# Designing a minibinder for 4,4'-diaponeurosporenoate glycosyltransferase

The target is 4,4'-diaponeurosporenoate glycosyltransferase from Nocardioidaceae.

Target sequence: MSLDAAAPEVVHVVVPVHDEEQRLGRCLTAIEQAVIRLHQATGIGARITVVLDRCRDGSAAVAARHDVDTVISGAGCVGVAREAGVDRVARLARGREHDRVWVAMTDADCLVGPGWLVRQHVLASDGFALVVGRVRPDPDEIDPALARSWDDRHRDGLHVHGANLGFTLAAHRLAGGFSALDEHEDVVFVRSAIAAGCRWTNQGSRVRTSARLRGRTNGGFAGYLRDLAAAPEAG

Starting binder: MSLAQIFALEEIIEDIFFDNKKFTKEDFKELKKLLKSNPEFAEVKKALEKVFEGSKNEFNKEDFEELFEHVFKFMAKYSKKEQ

The two are predicted to dock like this:
């Protein structure tokens, strides 16, 4: 399997969902806008896979109002849900070269920008098999000055969030996939891909996340990846 | 031109789009300066100047729609040149 991306032939968006009926609709609408911009700019189409992970609310009904592929996951574990989404992508992309199948991943409580997929496409076409993007608190949910202050403090460095990853199917396989962990599965995945020698960048775009500040952990992997990344070529 | 310059342009425009930053004449002058040195930005420059053709002092997302389209097409074109 290739350590570098080739220019994507297809793009697949994976969105794990657990009881987000109030946020999923706007999440999918934002993704649909990014898909439109990707197609306008490149001619590449994208498909959206929603993974309903032990949802007990109206999330399934929200997803059904959009033109999305739906997968059910029973585990109640975000790592399993992410893996189920990528497994569906692999089935949909059967017969394609894995370094030309691009997976873009966000969470159901996030709003992607209109350039989210175009930027990942640019980076993938430049050979990056793994793109780590940034998150920021939604300025509509907190004081916009605080959201900008967050952006300024987090402009530099590497901050791993499963809510904003892009990667080839080849990189996913080389990393060993997403672990069945309740937390840190995104950090472990990125660490494993880098250790396998996948070409990577931290120059992904920003997504807006809910101000519920979950998913960030004490210390750990962002600092480690920053230390590991002290030498690499960011292209 | 580098990926860093393209991304700096995109991020300025996304700040307007995502956080409702008011786009000032000073911001416009800085963007024109960034775009001036590179003829490959010609279509982006035209789109930017079109946004500011009138006497408007406040701008919304719709005012930048055409600019976004040219920026994203330029980004995609740049990536193909690097292959």
């Amino acid at each position: 399997m290739s350590l570098d991306a080739a220019a994507p032939e297809v793009v697949h968006v994976v969105v794990p969902v657990h009881d987000e009926e109030q946020r999923l609709g706007r999440c999918l609408t934002a993704i649909e806008q990014a898909v439109i911009r990707l197609h306008q700019a490149t001619g590449i189409g994208a498909r959206i896979t929603v993974v309903l992970d032990r949802c007990r609310d109206g999330s399934a009904a929200v997803a059904a109002r959009h033109d999305v592929d739906t997968v059910i996951s029973g585990a109640g574990c975000v790592g399993v849900a992410r893996e189920a989404g990528v497994d569906r992508v692999a089935r949909l992309a059967r017969g394609r070269e894995h370094d030309r199948v691009w997976v873009a991943m966000t969470d159901a409580d996030c709003l992607v920008g209109p350039g989210w997929l175009v930027r990942q496409h640019v980076l993938a076409s430049d050979g990056f098999a793994l793109v780590v993007g940034r998150v920021r608190p939604d300025p509509d949910e907190i004081d916009p000055a605080l959201a900008r202050s967050w952006d300024d403090r987090h402009r530099d460095g590497l901050h791993v969030h499963g809510a904003n990853l892009g990667f080839t199917l080849a990189a996913h396989r080389l990393a060993g996939g997403f672990s069945a962990l309740d937390e840190h599965e995104d950090v472990v995945f990125v660490r494993s891909a880098i250790a396998a020698g996948c070409r990577w960048t931290n120059q992904g775009s920003r997504v807006r996340t809910s101000a519920r500040l979950r998913g960030r952990t004490n210390g750990g992997f962002a600092g480690y990846l920053r230390d590991l990344a002290a030498a690499p070529e960011a292209g | 031109m580098s990926l860093a310059q393209i991304f700096a342009l995109e991020e300025i425009i996304e700040d307007i789009f995502f956080d409702n930053k008011k786009f000032t004449k000073e911001d416009f002058k800085e963007l024109k300066k960034l775009l001036k040195s590179n003829p490959e930005f010609a279509e982006v420059k035209k789109a930017l100047e079109k946004v500011f053709e009138g006497s408007k002092n406040e701008f919304n997302k719709e005012d930048f729609e055409e600019l976004f389209e040219h920026v994203f097409k330029f980004m995609a074109k740049y990536s193909k040149k690097e292959q």

All structures and binding changes here are computed predictions, not laboratory measurements.

## Helix 4 and the target's Arg119 region

Trial 1. True or false: Glu69Asp is predicted to outbind its parent, the starting design? Binder Glu69, on helix 4, only grazes target Arg37.

Result: False, the two are expected to tie, and the parent stays. The shorter aspartate brushes target Arg37 and Gln40, suggesting that side-chain length matters little at this loose contact.

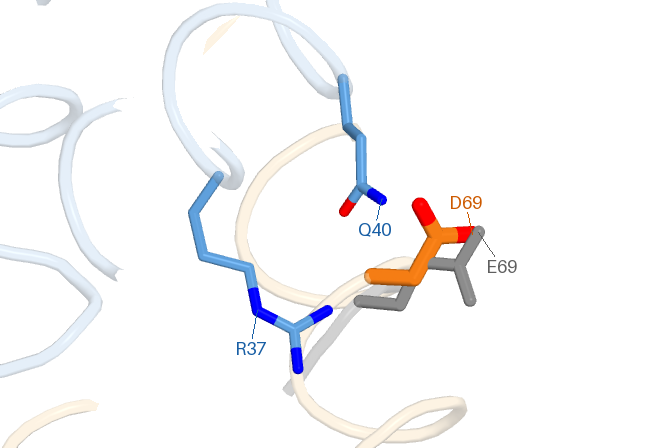
Glu69Asp near target Arg37 and Gln40, with the old side chain gray, the new one orange and target residues blue. Throughout, dashed lines are the polar contacts of just the one model drawn; some don't hold up in repeat predictions, and the text doesn't count them.

Trial 2. Do Glu10Arg and Gln83Trp disrupt the modelled association? Binder Glu10, on helix 1, forms a salt bridge with target Arg119, while the terminal Gln83 hydrogen-bonds to the backbone of target Ser125.

Result: Yes, severely, and both are dropped. The variant cannot be placed reliably on the target. An arginine facing Arg119 could turn attraction into repulsion, although the bulky tryptophan may also contribute.

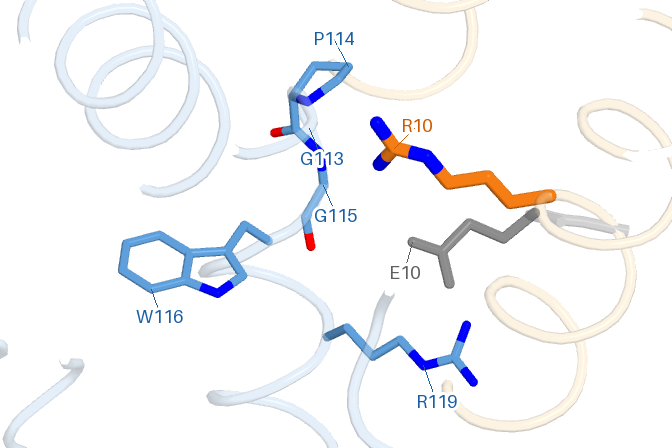
Glu10Arg laid onto the parent's pose, near target Gly115, Trp116 and Arg119.

Trial 3. What is the verdict on Ala76Val? Binder Ala76, on helix 4, rests against target Ala41.

Result: Beneficial in the prediction, and this variant becomes the parent. Valine keeps the Ala41 contact and reaches target Thr42, probably because its extra methyl groups fill space that alanine leaves open. The gain comes even though binder Met75 loses touch with target Val118 and Arg119 in this model.

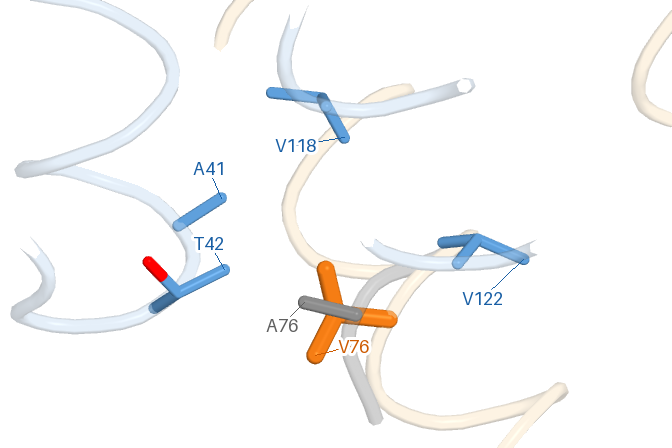
Ala76Val beside target Ala41, Thr42, Val118 and Val122.

Trial 4. What do Phe7Lys and Gln83Ile do to binding? Binder Phe7, on helix 1, lies against target Arg119, Val122 and Leu123, and Gln83 bonds to the target's Ser125 backbone.

Result: They weaken predicted binding, so the parent stays. Lys7 sits near the similarly charged target Arg134, Ile83 finds no lasting partner, and the binder shifts, breaking its Glu11 salt bridge to target Arg119. Losing a hydrophobic anchor is a plausible cause, but so is losing the terminal hydrogen bond.

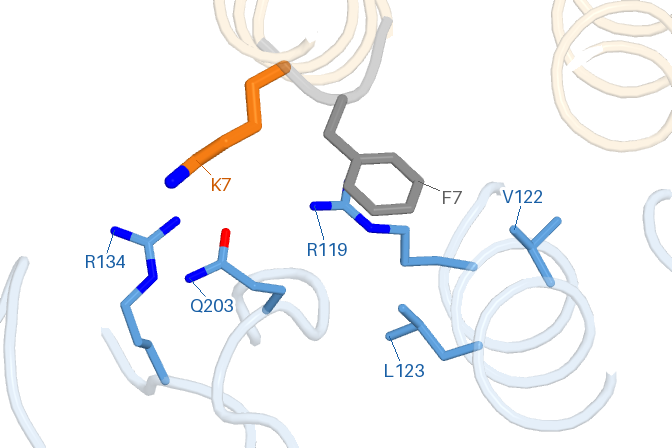
Phe7Lys with target Arg119, Val122, Leu123 and Arg134.

## The binder's loop and the target's charged surface

Trial 5. With Phe18Leu and Glu82Arg, is binding increased, decreased or unchanged? Binder Phe18, in the loop after helix 1, touches target Gly113, Pro114 and Arg208. Glu82, near the end of helix 4, has no consistent partner.

Result: Predicted binding is increased, and both mutations are carried forward. Leu18 keeps Gly113 and Arg208, while Arg82 forms a salt bridge with target Asp126. The binder also shifts, and its Glu14 pairs with target Arg206. Offering Asp126 an opposite charge makes chemical sense, but the credit cannot be divided between the mutations.

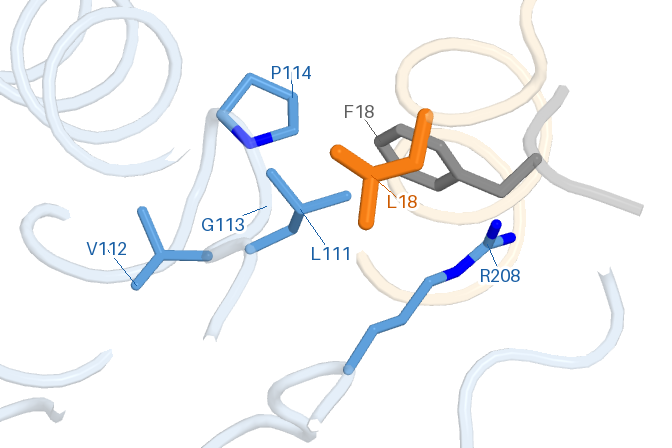
Phe18Leu among target Leu111, Gly113, Pro114 and Arg208.

Trial 6. Are Glu10Gln and Met75Leu favourable or unfavourable? Binder Glu10 touches target Gly115 and pairs with Arg119. Met75, on helix 4, is back against target Val118 and Arg119 in this parent.

Result: Unfavourable for modelled binding, and neither is kept. Gln10 trades the salt bridge for a hydrogen bond to the Gly115 backbone while still touching Arg119. Leu75 contacts target Val122 in place of methionine's partners. Either change could account for the loss on this evidence alone.

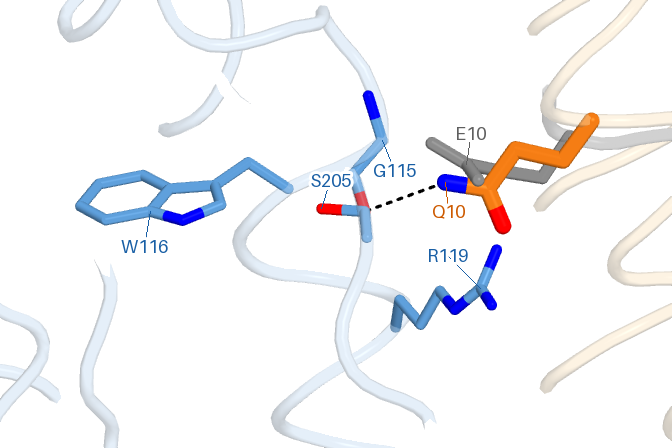
Glu10Gln near target Gly115, Trp116 and Arg119.

Trial 7. True or false: Glu65Lys with Phe68Leu is expected to outperform the parent? Both helix 4 residues engage target Arg37, Glu65 through a salt bridge and Phe68 through packing.

Result: False, predicted binding falls and the parent stays. Lys65 only skims Arg37, Leu68 makes faint contact with target Pro114, and binder Glu14 loses target Arg206. Arginine pairs well with acids and aromatic rings, so removing both from Arg37 probably hurts.

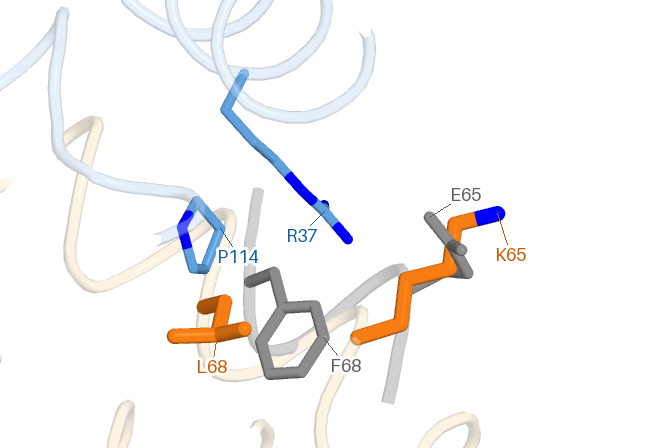
Phe68Leu and Glu65Lys with target Arg37 and Pro114.

Trial 8. Does Met75Leu alone disrupt association? Binder Met75 lies across target Val118 and Arg119.

Result: Yes, the predicted loss is large, and the mutation is rejected. Leucine retains Val118 but misses Arg119, as it also does in trial 6. Methionine's longer, unbranched chain may fit this surface in a way that leucine cannot. This mutation could explain that earlier loss, although the contacts do not show why it does more harm alone.

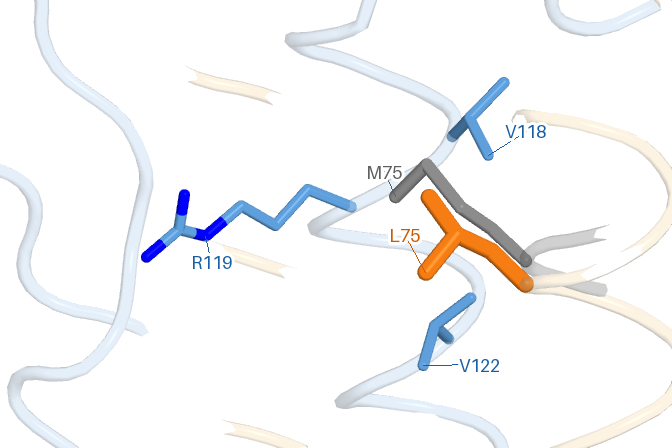
Met75Leu beside target Val118, Arg119 and Val122.

Trial 9. What is the verdict on Asp19Leu and Gln83Lys? Binder Asp19, in the loop, forms a salt bridge with target Arg208. Gln83 touches target Ser125 and bonds to its backbone.

Result: Detrimental to predicted binding, so the parent stays. Leu19 gives up the salt bridge and leans on target Pro139, while Lys83 preserves the backbone hydrogen bond. That points tentatively to the lost charge pair, though binder Glu14 and Phe17 also shed contacts.

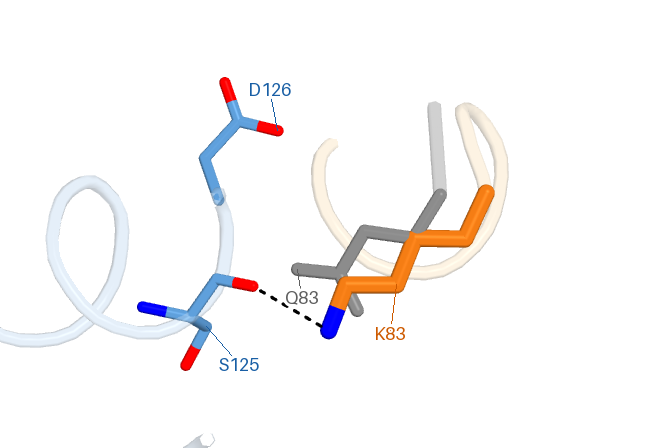
Gln83Lys near target Ser125 and Asp126.

## Around the target's Gly113 to Arg119 stretch

Trial 10. What do Glu14Asp and Lys33Glu do to binding? Binder Glu14, on helix 1, forms salt bridges with target Arg136 and Arg206. Lys33, on helix 2, has no regular target contact.

Result: They strengthen predicted binding, and the pair enters the parent. Asp14 leaves the arginines to nestle against target Gly113 and Pro114 and hydrogen-bond to the Gly115 backbone. A short acid is well suited to capping the start of a helix, which is where Gly115 sits. Glu33 still has no partner, but its charge could help at a distance against this arginine-rich face, so Asp14 cannot take sole credit.

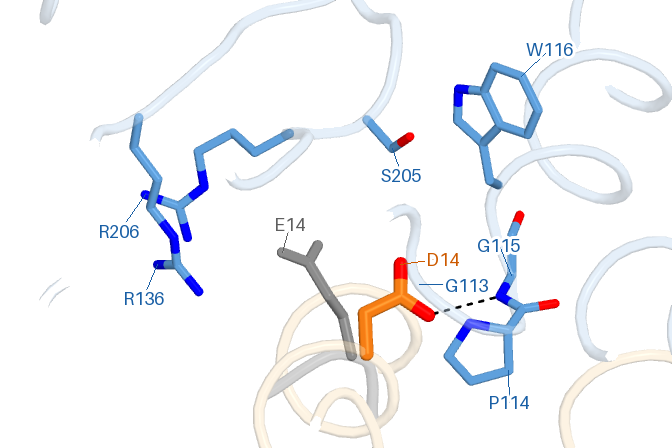
Glu14Asp with target Gly113, Pro114, Gly115, Arg136 and Arg206.

Trial 11. With Glu10Gln alone, is binding increased, decreased or unchanged? Binder Glu10 touches target Gly115 and Arg119 and forms a salt bridge with the latter.

Result: Essentially unchanged in the prediction, and Glu10 stays. Glutamine still lies against Arg119 and hydrogen-bonds to it, while binder Asp15 gains a salt bridge with target Arg208. A neutral polar residue apparently suffices at position 10 in this parent.

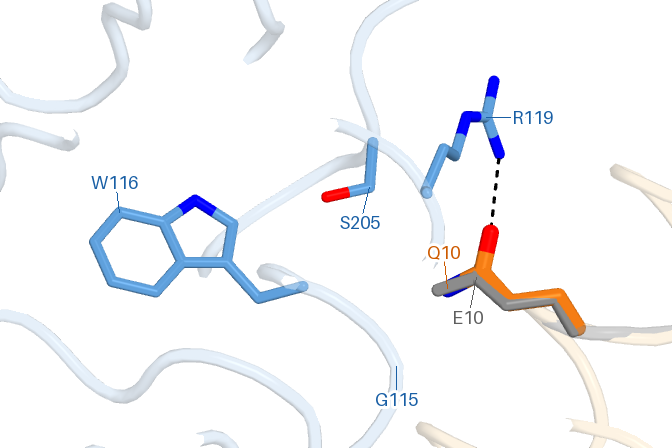
Glu10Gln beside target Gly115, Trp116 and Arg119.

Trial 12. Is Phe72Glu favourable or unfavourable? Binder Phe72, on helix 4, contacts target Arg37, Pro114, Gly115 and Val118.

Result: Strongly unfavourable for predicted binding, and it is discarded. Glutamate touches Arg37 and Val118 but loses Pro114 and Gly115, with no salt bridge to Arg37 in return. It probably puts a poorly compensated charge where the ring covers a largely nonpolar patch.

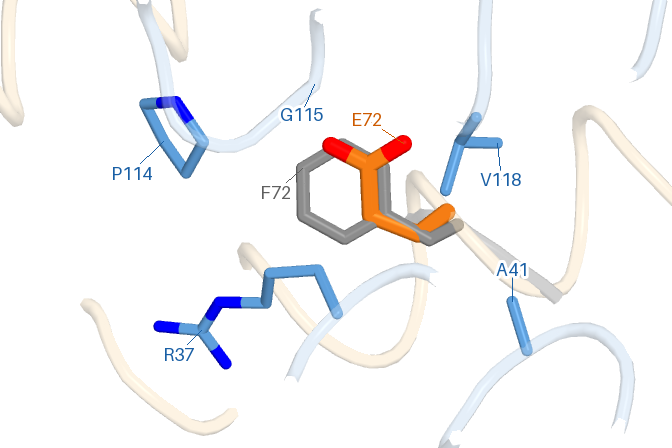
Phe72Glu among target Arg37, Pro114, Gly115 and Val118.

## The binder's other helical positions

Trial 13. True or false: Leu3Phe is predicted to beat the parent? Binder Leu3, early in helix 1, lightly brushes target Val122.

Result: False, the two come out about level, and Leu3 stays. The ring settles against target Val122 and Asp126, but this peripheral packing seems to add little.

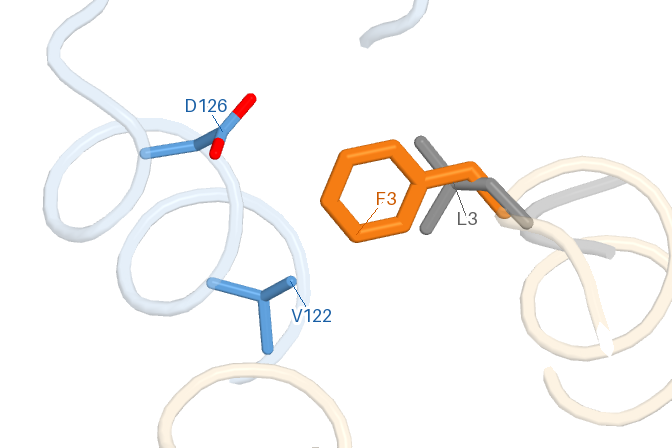
Leu3Phe near target Val122 and Asp126.

Trial 14. Does Val51Ala disrupt association? Binder Val51, on helix 3, makes no sustained contact with the target.

Result: No, modelled association is about the same, and the parent is retained. Alanine also stays clear of the target, which likely explains the tie. Elsewhere, binder Phe68 picks up target Pro114.

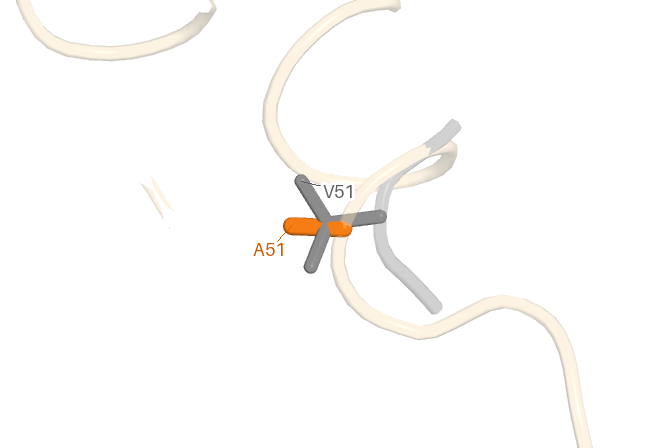
Val51Ala, with no target residue close enough to be drawn.

Trial 15. What is the verdict on Glu69Lys? In this parent, binder Glu69 rests against target Gln40.

Result: Neutral in the prediction, so Glu69 stays. Lysine keeps the Gln40 contact, although binder Glu11 loses its salt bridge to target Arg119. Together with trial 1, this suggests that position 69 tolerates changes in both length and charge.

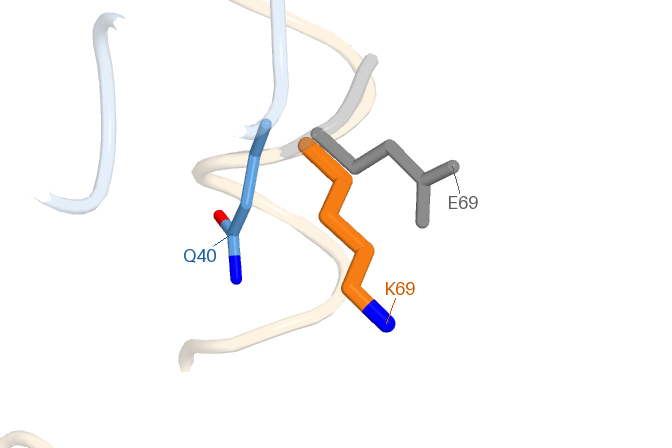
Glu69Lys beside target Gln40.

Trial 16. What do Phe7Leu and Glu10Lys do to binding? Binder Phe7 covers target Arg119, Val122 and Leu123, while Glu10 touches target Gly115 and pairs with Arg119.

Result: They sharply weaken predicted binding and are dropped. No dependable bound arrangement emerges. As in trial 2, a positive residue at position 10 may repel Arg119, but the smaller side chain at position 7 could share the blame.

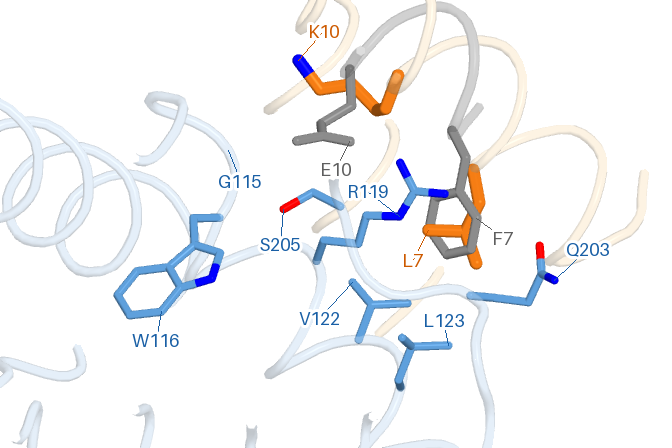
Phe7Leu and Glu10Lys near target Gly115, Arg119, Val122 and Leu123.

## The whole interface

The best design comes from trial 10 and carries Glu14Asp, Phe18Leu, Lys33Glu, Ala76Val and Glu82Arg. It is predicted to bind far better than the start, with a confidently modelled interface.

Final binder: MSLAQIFALEEIIDDIFLDNKKFTKEDFKELKELLKSNPEFAEVKKALEKVFEGSKNEFNKEDFEELFEHVFKFMVKYSKKRQ

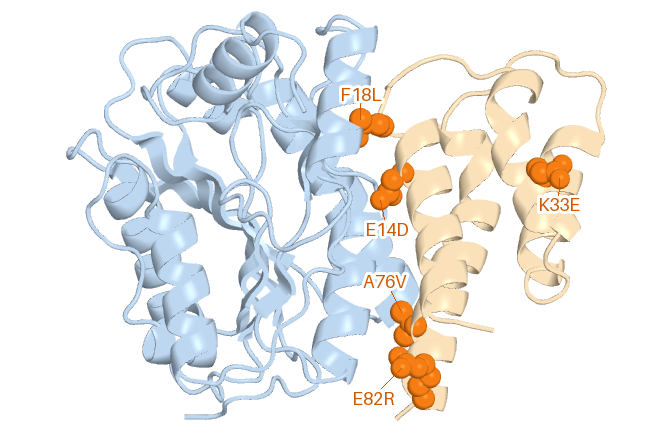
The final complex, with the target pale blue, the binder pale orange and side chains that differ from the start as orange spheres.

The predictions favor nonpolar side chains of the right shape on binder helix 4: Phe72 over target Pro114, Gly115 and Val118, Met75 across Val118 and Arg119, and Val76 against Ala41 and Thr42. Single mutations support each choice, and they warn against glutamate at 72 and leucine at 75. Paired mutations, less conclusively, support binder Phe7 over target Val122 and Leu123, and Phe68 against Arg37.

Around that packing, the predictions favor acids facing the target's arginines: binder Glu10 and Glu11 at Arg119, Asp19 at Arg208 and Glu65 at Arg37. Position 10 also accepts glutamine, but positive charges at 7, 10 and 65 appear only in weaker-ranked double mutants and are best avoided. The favored design also places a short acid, Asp14, at the target's Gly115 backbone, Leu18 against Leu111 and Val112, Arg82 opposite Asp126, and Gln83 at the Ser125 backbone, though none is tested alone. Binder positions 3, 51 and 69 appear to leave room for choice.